Shaping a minibinder against a diguanylate cyclase

How does a small helical protein hold on to a surface that is part greasy, part charged and part exposed backbone? This site on a diguanylate cyclase from Enterobacter hormaechei presents all three. A helical region sets tryptophan, leucine and valine between an aspartate and an arginine, and beside it runs a proline-containing loop. A binder has to cover nonpolar surface without leaving polar groups cut off from both water and a partner.

Target sequence: PIESTIDNFKSINDNWGHLVGDRVILAVVDIIKDSIRDNDIFARLGGEEFGLLLPDTDGKQAIAVAERIRQNVQQRTGPGYHYALPVKVTLSIGVCSAIQNNVNSNDIMRDVDEALYEAKHNGKNRIVIRQAECS

Starting binder, 87 residues: PSAVERYLQRLLELAEKAESGEEFSRQDWRDLASIIALLEPYLSREAFQQFIVELAEIKAMPPGGERRRRLAQLIRKVMAAVEAHLQ

Folding the sequences together gives this model.
Amino acid sequence: PIESTIDNFKSINDNWGHLVGDRVILAVVDIIKDSIRDNDIFARLGGEEFGLLLPDTDGKQAIAVAERIRQNVQQRTGPGYHYALPVKVTLSIGVCSAIQNNVNSNDIMRDVDEALYEAKHNGKNRIVIRQAECS
Amino acid sequence: PSAVERYLQRLLELAEKAESGEEFSRQDWRDLASIIALLEPYLSREAFQQFIVELAEIKAMPPGGERRRRLAQLIRKVMAAVEAHLQ
Repeated sequence: PIESTIDNFKSINDNWGHLVGDRVILAVVDIIKDSIRDNDIFARLGGEEFGLLLPDTDGKQAIAVAERIRQNVQQRTGPGYHYALPVKVTLSIGVCSAIQNNVNSNDIMRDVDEALYEAKHNGKNRIVIRQAECS
Repeated sequence: PSAVERYLQRLLELAEKAESGEEFSRQDWRDLASIIALLEPYLSREAFQQFIVELAEIKAMPPGGERRRRLAQLIRKVMAAVEAHLQ
């Protein structure tokens, strides 16, 4: 699974108001949907957080999808860009893949949460990858 | 009055605030950004994009008379563009 969050979203709302924040969310949603396949599962997990499951996708392919999403958000948002917003938008992304099918879902979700936390705290606008391991 | 007329009136109040020498509060900035976003249907894509660029540039300036002057100019340009569309 992939989890992402909009970097500095509280600051965007504080500086520009909730309507601008709503437009940021809509732009990010549109970009993610444009970056994935029909069989991929996309969900908004909270106000600024998004989840993505990629069936039949190995770790290298998942990293490529996550990087495409990160680049598209960075390259398409902000003043003078396709998604015209008064501020540049970036995402922090955590990626976790199971090495084997016997990894339970709680371990996978914990590892993807930790990867996302690390991405946010290592400078934002980046991807952190974790592989869930069997015991 | 219509929603557009209310937005234009709030823009006039904001322009007059900038012209009077009063700095914008955080809420004033949020109101300005929200109203420009809500007025997008009454603007060409090119005008809307340019107004967003100018808004971002002006916000990045240090507070003071020059920023307030640029704010007033931007607000009045937005008002004029919307009013021209309504004719």

All structures and outcomes here are computed rather than measured, with each effect judged by comparing predicted interfaces.

At the start, binder helix 2 faces the target's helical region, from D14 to R23. Binder helix 3 follows the target loop from P79 to P86 and also reaches target W16. Mutations are always in the binder, and each design is made from and compared with the parent sequence, the best one so far.

Design 1. Honestly, the A56S/K59H mutant looks like a large improvement in predicted binding. On helix 3, S56 keeps alanine's contacts with target P79 and P86 and adds a hydrogen bond to the P86 backbone. H59 lies against target W16, as lysine does. Serine offers a polar partner with little added bulk, and histidine's ring may suit the flat indole, but neither mutation is tested alone. Both are carried forward.

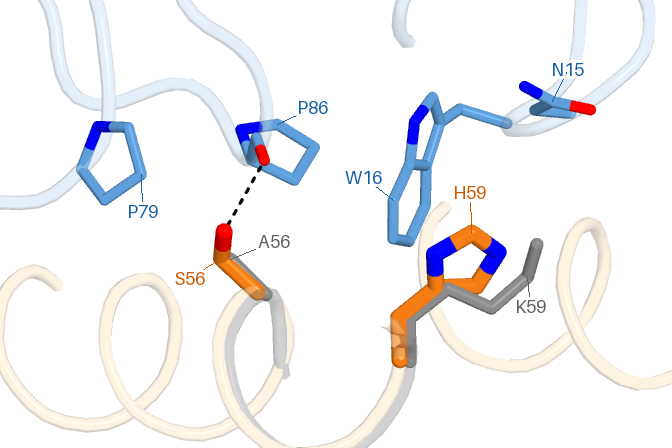
A56S/K59H beside target N15, W16, P79 and P86, with old side chains in gray, new ones in orange and target residues in blue. Here and below, any dashes link polar atoms that lie close in one sampled model; the text counts only contacts that most of the models share.

Design 2. The predicted outcome of L38R/F48H for engagement of the target is essentially no change. R38 on helix 2 keeps leucine's contact with target L19, plausibly through its aliphatic stem. On helix 3, H48 gives up phenylalanine's contact with target A84 and only grazes R23. The backbone of binder A37 gains a hydrogen bond to target R23, while binder Q49 loses its bond to the target Y81 backbone. These shifts may cancel, and the parent sequence stays.

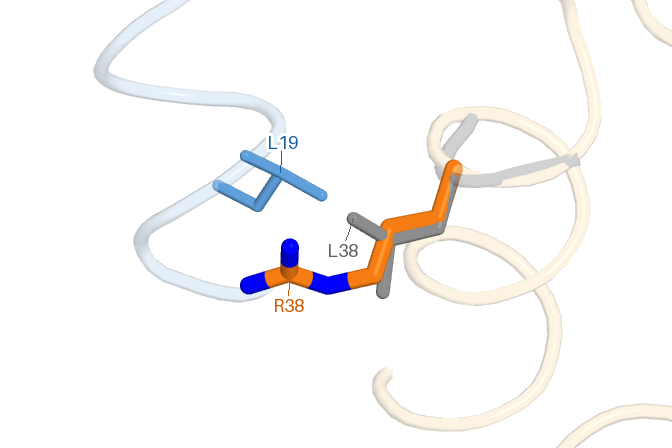
L38R beside target L19.

Design 3. The R26L variant brings no predicted gain and no loss. On helix 2, arginine rests against target D14, whereas leucine rests against N15. Since removing the positive charge costs nothing evident, its attraction to the aspartate probably contributes little.

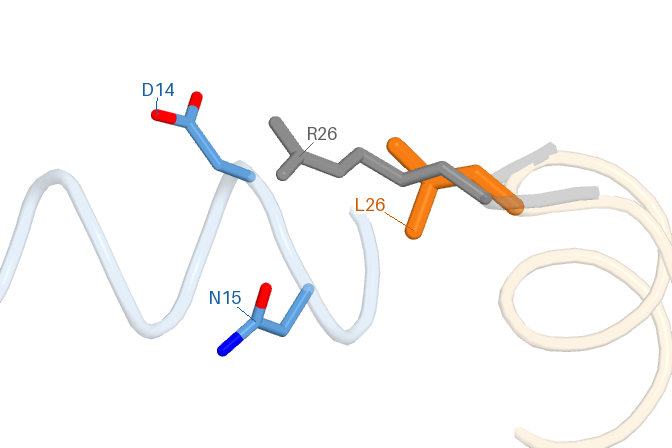
R26L with target D14 and N15.

Design 4. Note on S2T: predicted binding stays put. Position 2 lies in a loop at the binder's N-terminus, where neither serine nor threonine keeps a contact with the target.

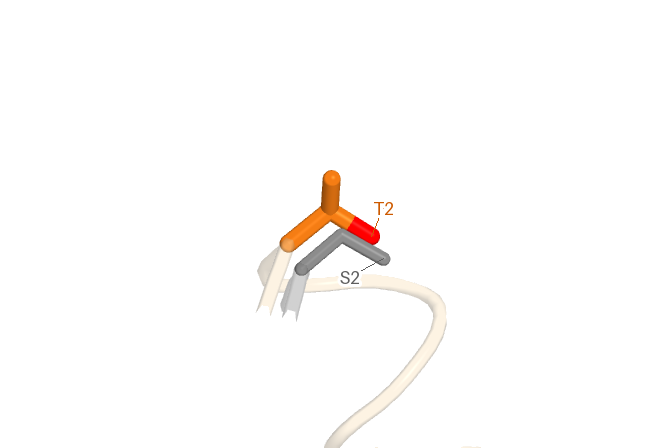
S2T, with no target residue near enough to draw.

Design 5. The R26W mutant looks like a step backward in the prediction. Arginine's contact with target D14 dwindles to a glancing touch with tryptophan. Leucine also gives up that contact and is tolerated, so the likelier problem is a bulky, rigid ring at a polar edge.

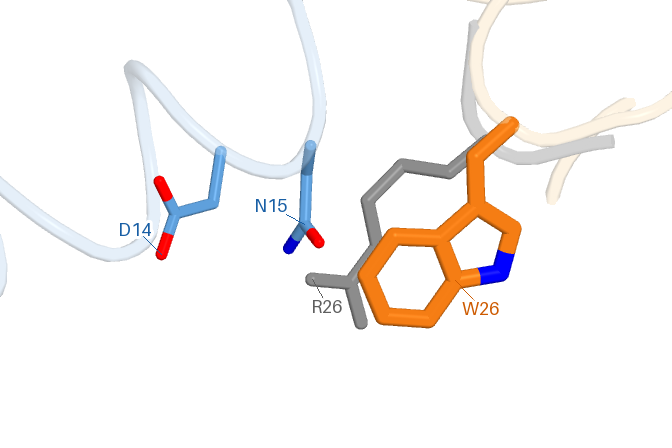
R26W with target D14 and N15.

Design 6. The computed outcome of R30Q/A33Q is a large loss of engagement. In the parent sequence, R30 on helix 2 hydrogen-bonds to the target D14 backbone and lies across W16 and G17, while binder A33 sits against W16. The mutant cannot be placed reliably, so its contacts are unknown. Glutamine may be too short at 30, too large at 33, or both.

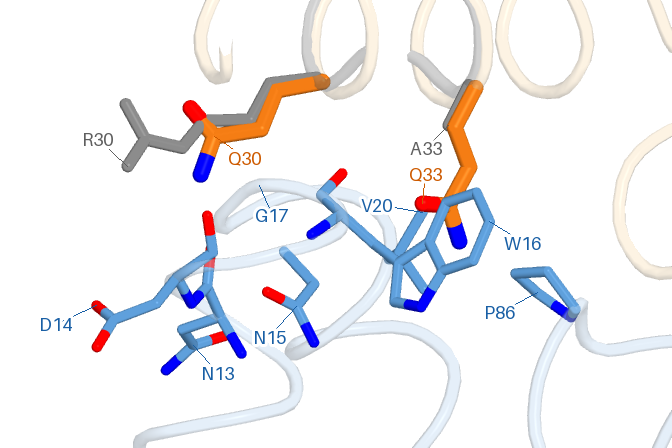
R30Q/A33Q laid onto the parent's pose, with target N13, D14, N15, W16, G17, V20 and P86.

Design 7. The A33I/L55F variant is one to drop; it is predicted to bind far worse. Binder A33 on helix 2 and L55 on helix 3 both touch target W16, and enlarging them together leaves no trustworthy binding arrangement. Crowding around the tryptophan is a reasonable inference, though either mutation could be responsible.

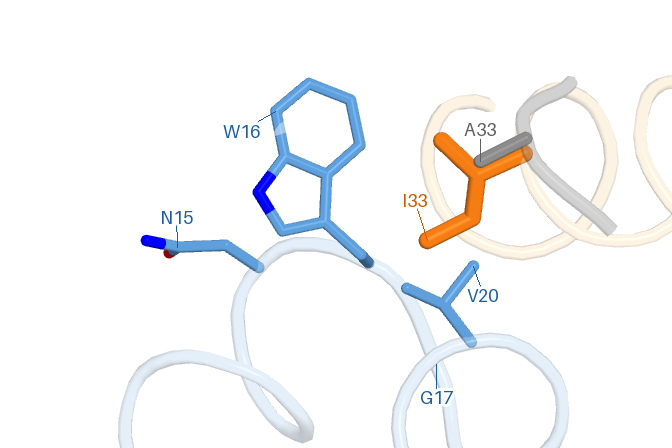
A33I laid onto the parent's pose, with target N15, W16, G17 and V20.

Design 8. Note on E40V/R45Y: predicted binding goes down sharply. E40 on helix 2 forms a salt bridge with target R23, which the short, uncharged valine hardly reaches. On helix 3, Y45 preserves arginine's hydrogen bond to the target H82 backbone. The lost salt bridge is the visible suspect, but a cost from tyrosine cannot be excluded.

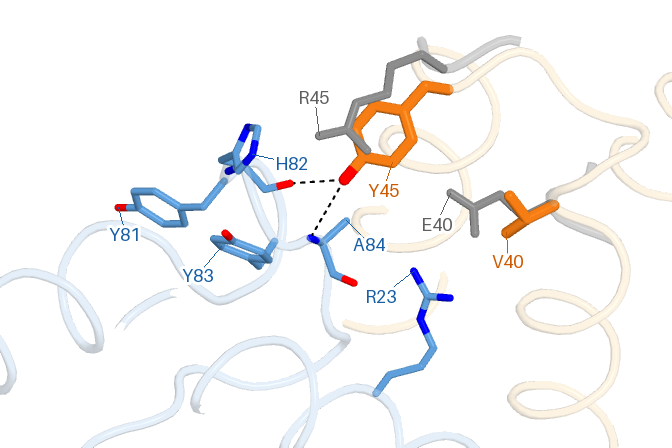
E40V/R45Y with target R23, Y81, H82, Y83 and A84.

Design 9. Honestly, the A37F mutant looks like an improvement in modelled binding. Alanine on helix 2 only brushes target L19 and R23. Phenylalanine settles against both and also reaches V20, L85 and P86, although binder S34 loses its close contact with L19. The ring appears to fill a largely nonpolar space between the target's helix and loop. A37F joins the parent sequence.

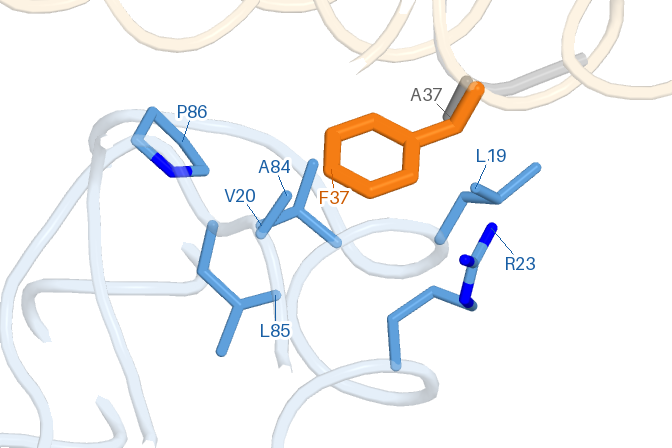
A37F among target L19, V20, R23, A84, L85 and P86.

Design 10. For L38E/E54Q, the predicted outcome is no real change in engagement. E38 still leans on target L19, and position 54 on helix 3 has no lasting target contact before or after. Leucine, arginine and glutamate all maintain the contact from position 38, suggesting that the side chain's carbon stem matters more than its tip.

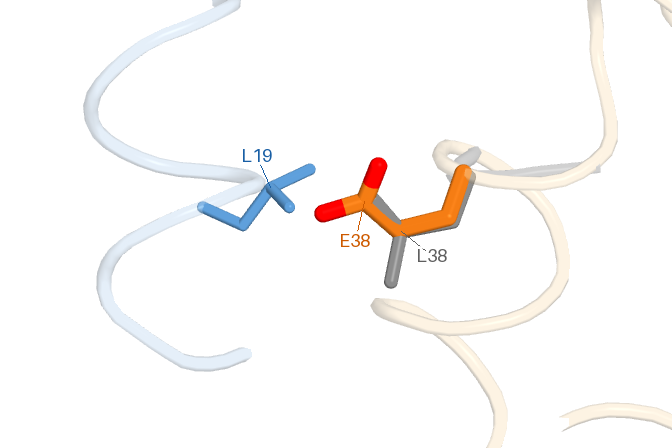
L38E beside target L19.

Design 11. The R26Q variant shows neither gain nor loss in computed binding. In the current parent sequence, R26 only skims target D14 and N15, while glutamine hydrogen-bonds to the D14 backbone. A bond at the rim may simply replace one to water, yielding little overall.

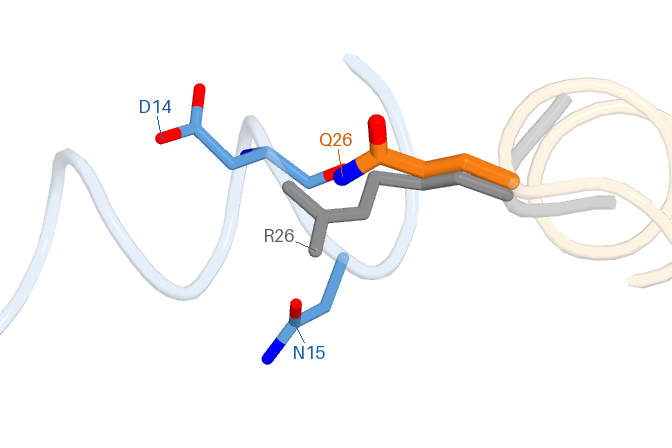
R26Q with target D14 and N15.

Design 12. Note on R26Q/L38E: expected binding stays put. Q26 now hydrogen-bonds to target N15 as well as the D14 backbone, and E38 keeps the contact with target L19. Extra hydrogen bonds do not necessarily make a better interface, and neither mutation is kept.

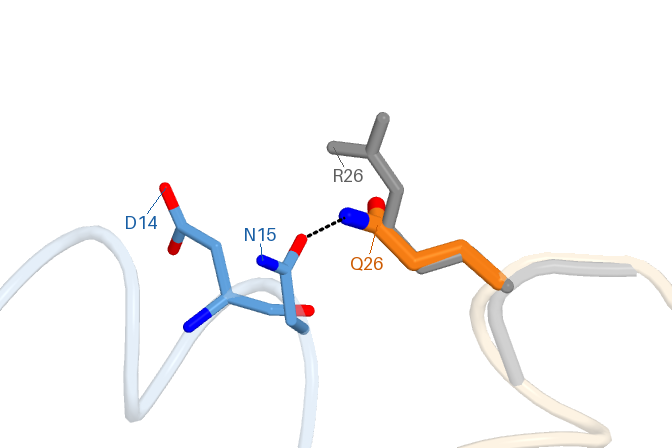
R26Q in the double mutant, with target D14 and N15.

Design 13. The L71A mutant looks like a wash in the prediction. Position 71 is on helix 4 and makes no persistent target contact with either side chain. This comparison does not tell us whether the smaller residue affects the binder's own stability.

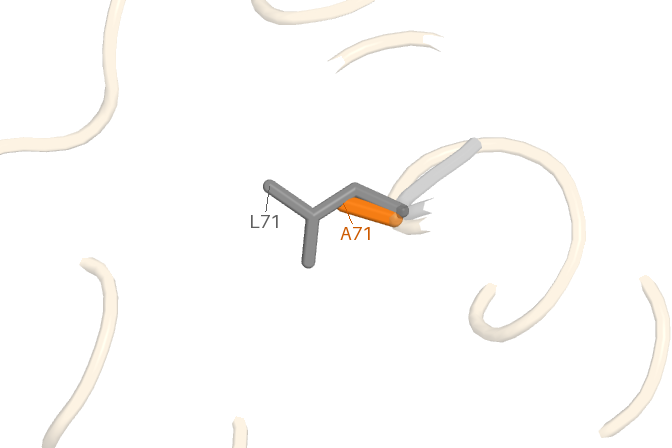
L71A, with no target residue close enough to show.

Design 14. The modelled outcome of R30F/F37Y for engagement is a loss. F30 spreads over target D14, N15, W16 and G17 but cannot supply arginine's hydrogen bond to the D14 backbone. Y37 keeps target L19, V20 and R23, yet trades L85 and P86 for a hydrogen bond to the A84 backbone. Binder S34 regains its contact with target L19. The cost may lie in the missing bond at 30, the reduced nonpolar contact at 37, or both.

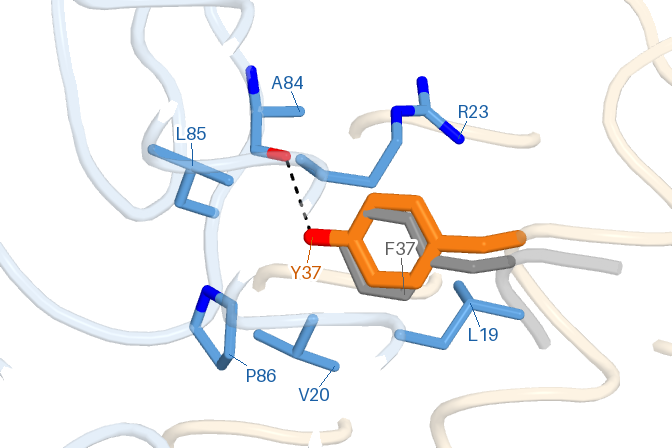
F37Y among target L19, V20, R23, A84, L85 and P86.

Design 15. The A33D variant is a drop; it is expected to bind far worse. Alanine's methyl group sits against target W16, and with aspartate no dependable complex emerges. This single mutation shows that position 33 is sensitive in its own right. All the replacements tried here are larger than alanine, which suggests tight space, and aspartate would also press a charge against the indole.

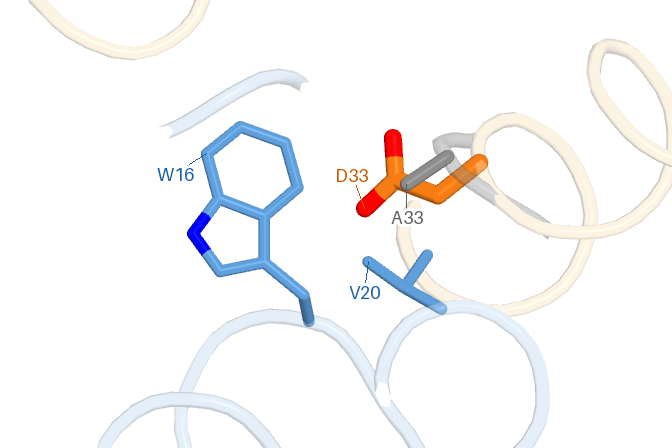
A33D with target W16 and V20.

Design 16. Note on S34V/Q49Y: computed binding falls steeply. In the parent sequence, S34 on helix 2 lightly touches target W16 and L19, and Q49 on helix 3 hydrogen-bonds to the target Y81 backbone. The mutant's placement is too uncertain to read. Design 2 loses that same bond without a net penalty, so the known contacts do not explain a fall this large.

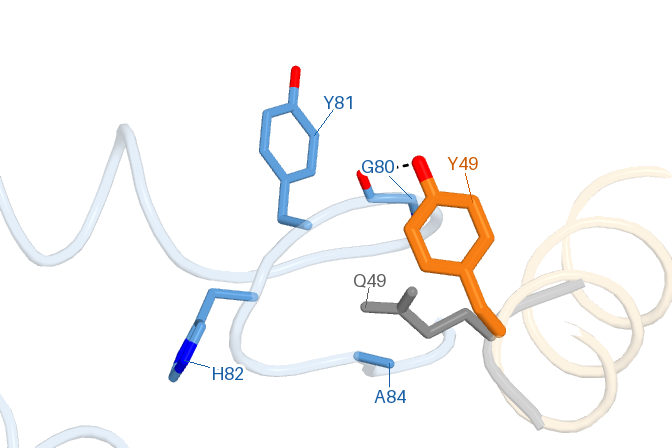
Q49Y with target G80, Y81, H82 and A84.

Design 17. Honestly, the Q49L/I52W mutant looks like a long step backward in predicted binding. Leucine's side chain cannot make glutamine's bond to target Y81, and tryptophan may overfill the place where I52 on helix 3 meets target A84, L85 and P86. With no credible bound structure and two mutations at once, both explanations remain tentative.

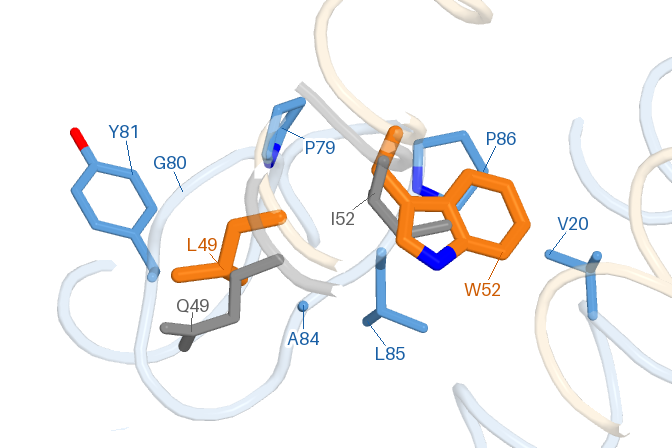
Q49L/I52W with target V20, P79, G80, Y81, A84, L85 and P86.

Design 18. The predicted outcome of I52V is no appreciable change. Valine is one carbon smaller but keeps isoleucine's contacts with target A84, L85 and P86. Both residues branch at the beta carbon, which may preserve the fit. The parent sequence keeps I52.

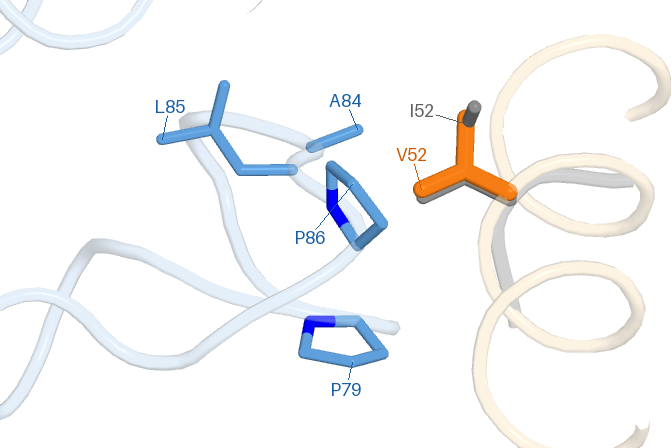
I52V with target P79, A84, L85 and P86.

Design 19. The I52L variant is one to drop; it is modelled to bind worse. Leucine still meets target A84 and L85 but loses P86. It matches isoleucine in size and branches farther from the backbone, so, taken with valine, it suggests that shape matters here beyond hydrophobicity.

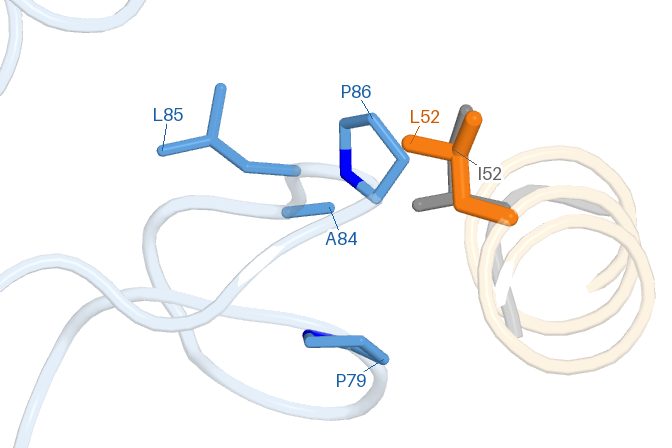
I52L with target P79, A84, L85 and P86.

The best overall is design 9, which carries A37F/A56S/K59H. Its interface is modelled with confidence, and it is predicted to bind far better than the starting binder.

Final sequence: PSAVERYLQRLLELAEKAESGEEFSRQDWRDLASIIFLLEPYLSREAFQQFIVELSEIHAMPPGGERRRRLAQLIRKVMAAVEAHLQ

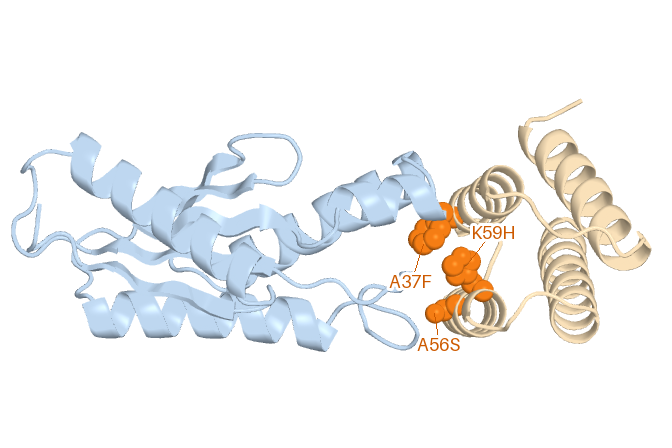
The whole final complex, with the target in pale blue, the binder in pale orange and the side chains changed by A37F/A56S/K59H as orange spheres.

What does this target want from a binder? The predictions favor a nonpolar center with closely matched shapes: phenylalanine at binder position 37 to span the target's helix and loop, and beta-branched isoleucine or valine at 52 against target A84, L85 and P86. Around target W16, they favor a small alanine at 33, accompanied by binder L55 and H59. The support for H59 is shared with S56, whose small polar side chain bonds to the target P86 backbone.

Around that center, the favored design keeps binder R30 bonded to the target D14 backbone, binder E40 paired with target R23, and binder R45 and Q49 bonded to the target loop, although the evidence for each comes from double mutants. Binder positions 26 and 38 accept varied chemistry, and added hydrogen bonds from 26 bring no predicted benefit. The predictions argue against tryptophan at 26, aspartate at 33 and leucine at 52. They also counsel caution about adding bulk around target W16 or at binder positions 34, 49 and 52, and about giving up the polar contacts of R30 and E40.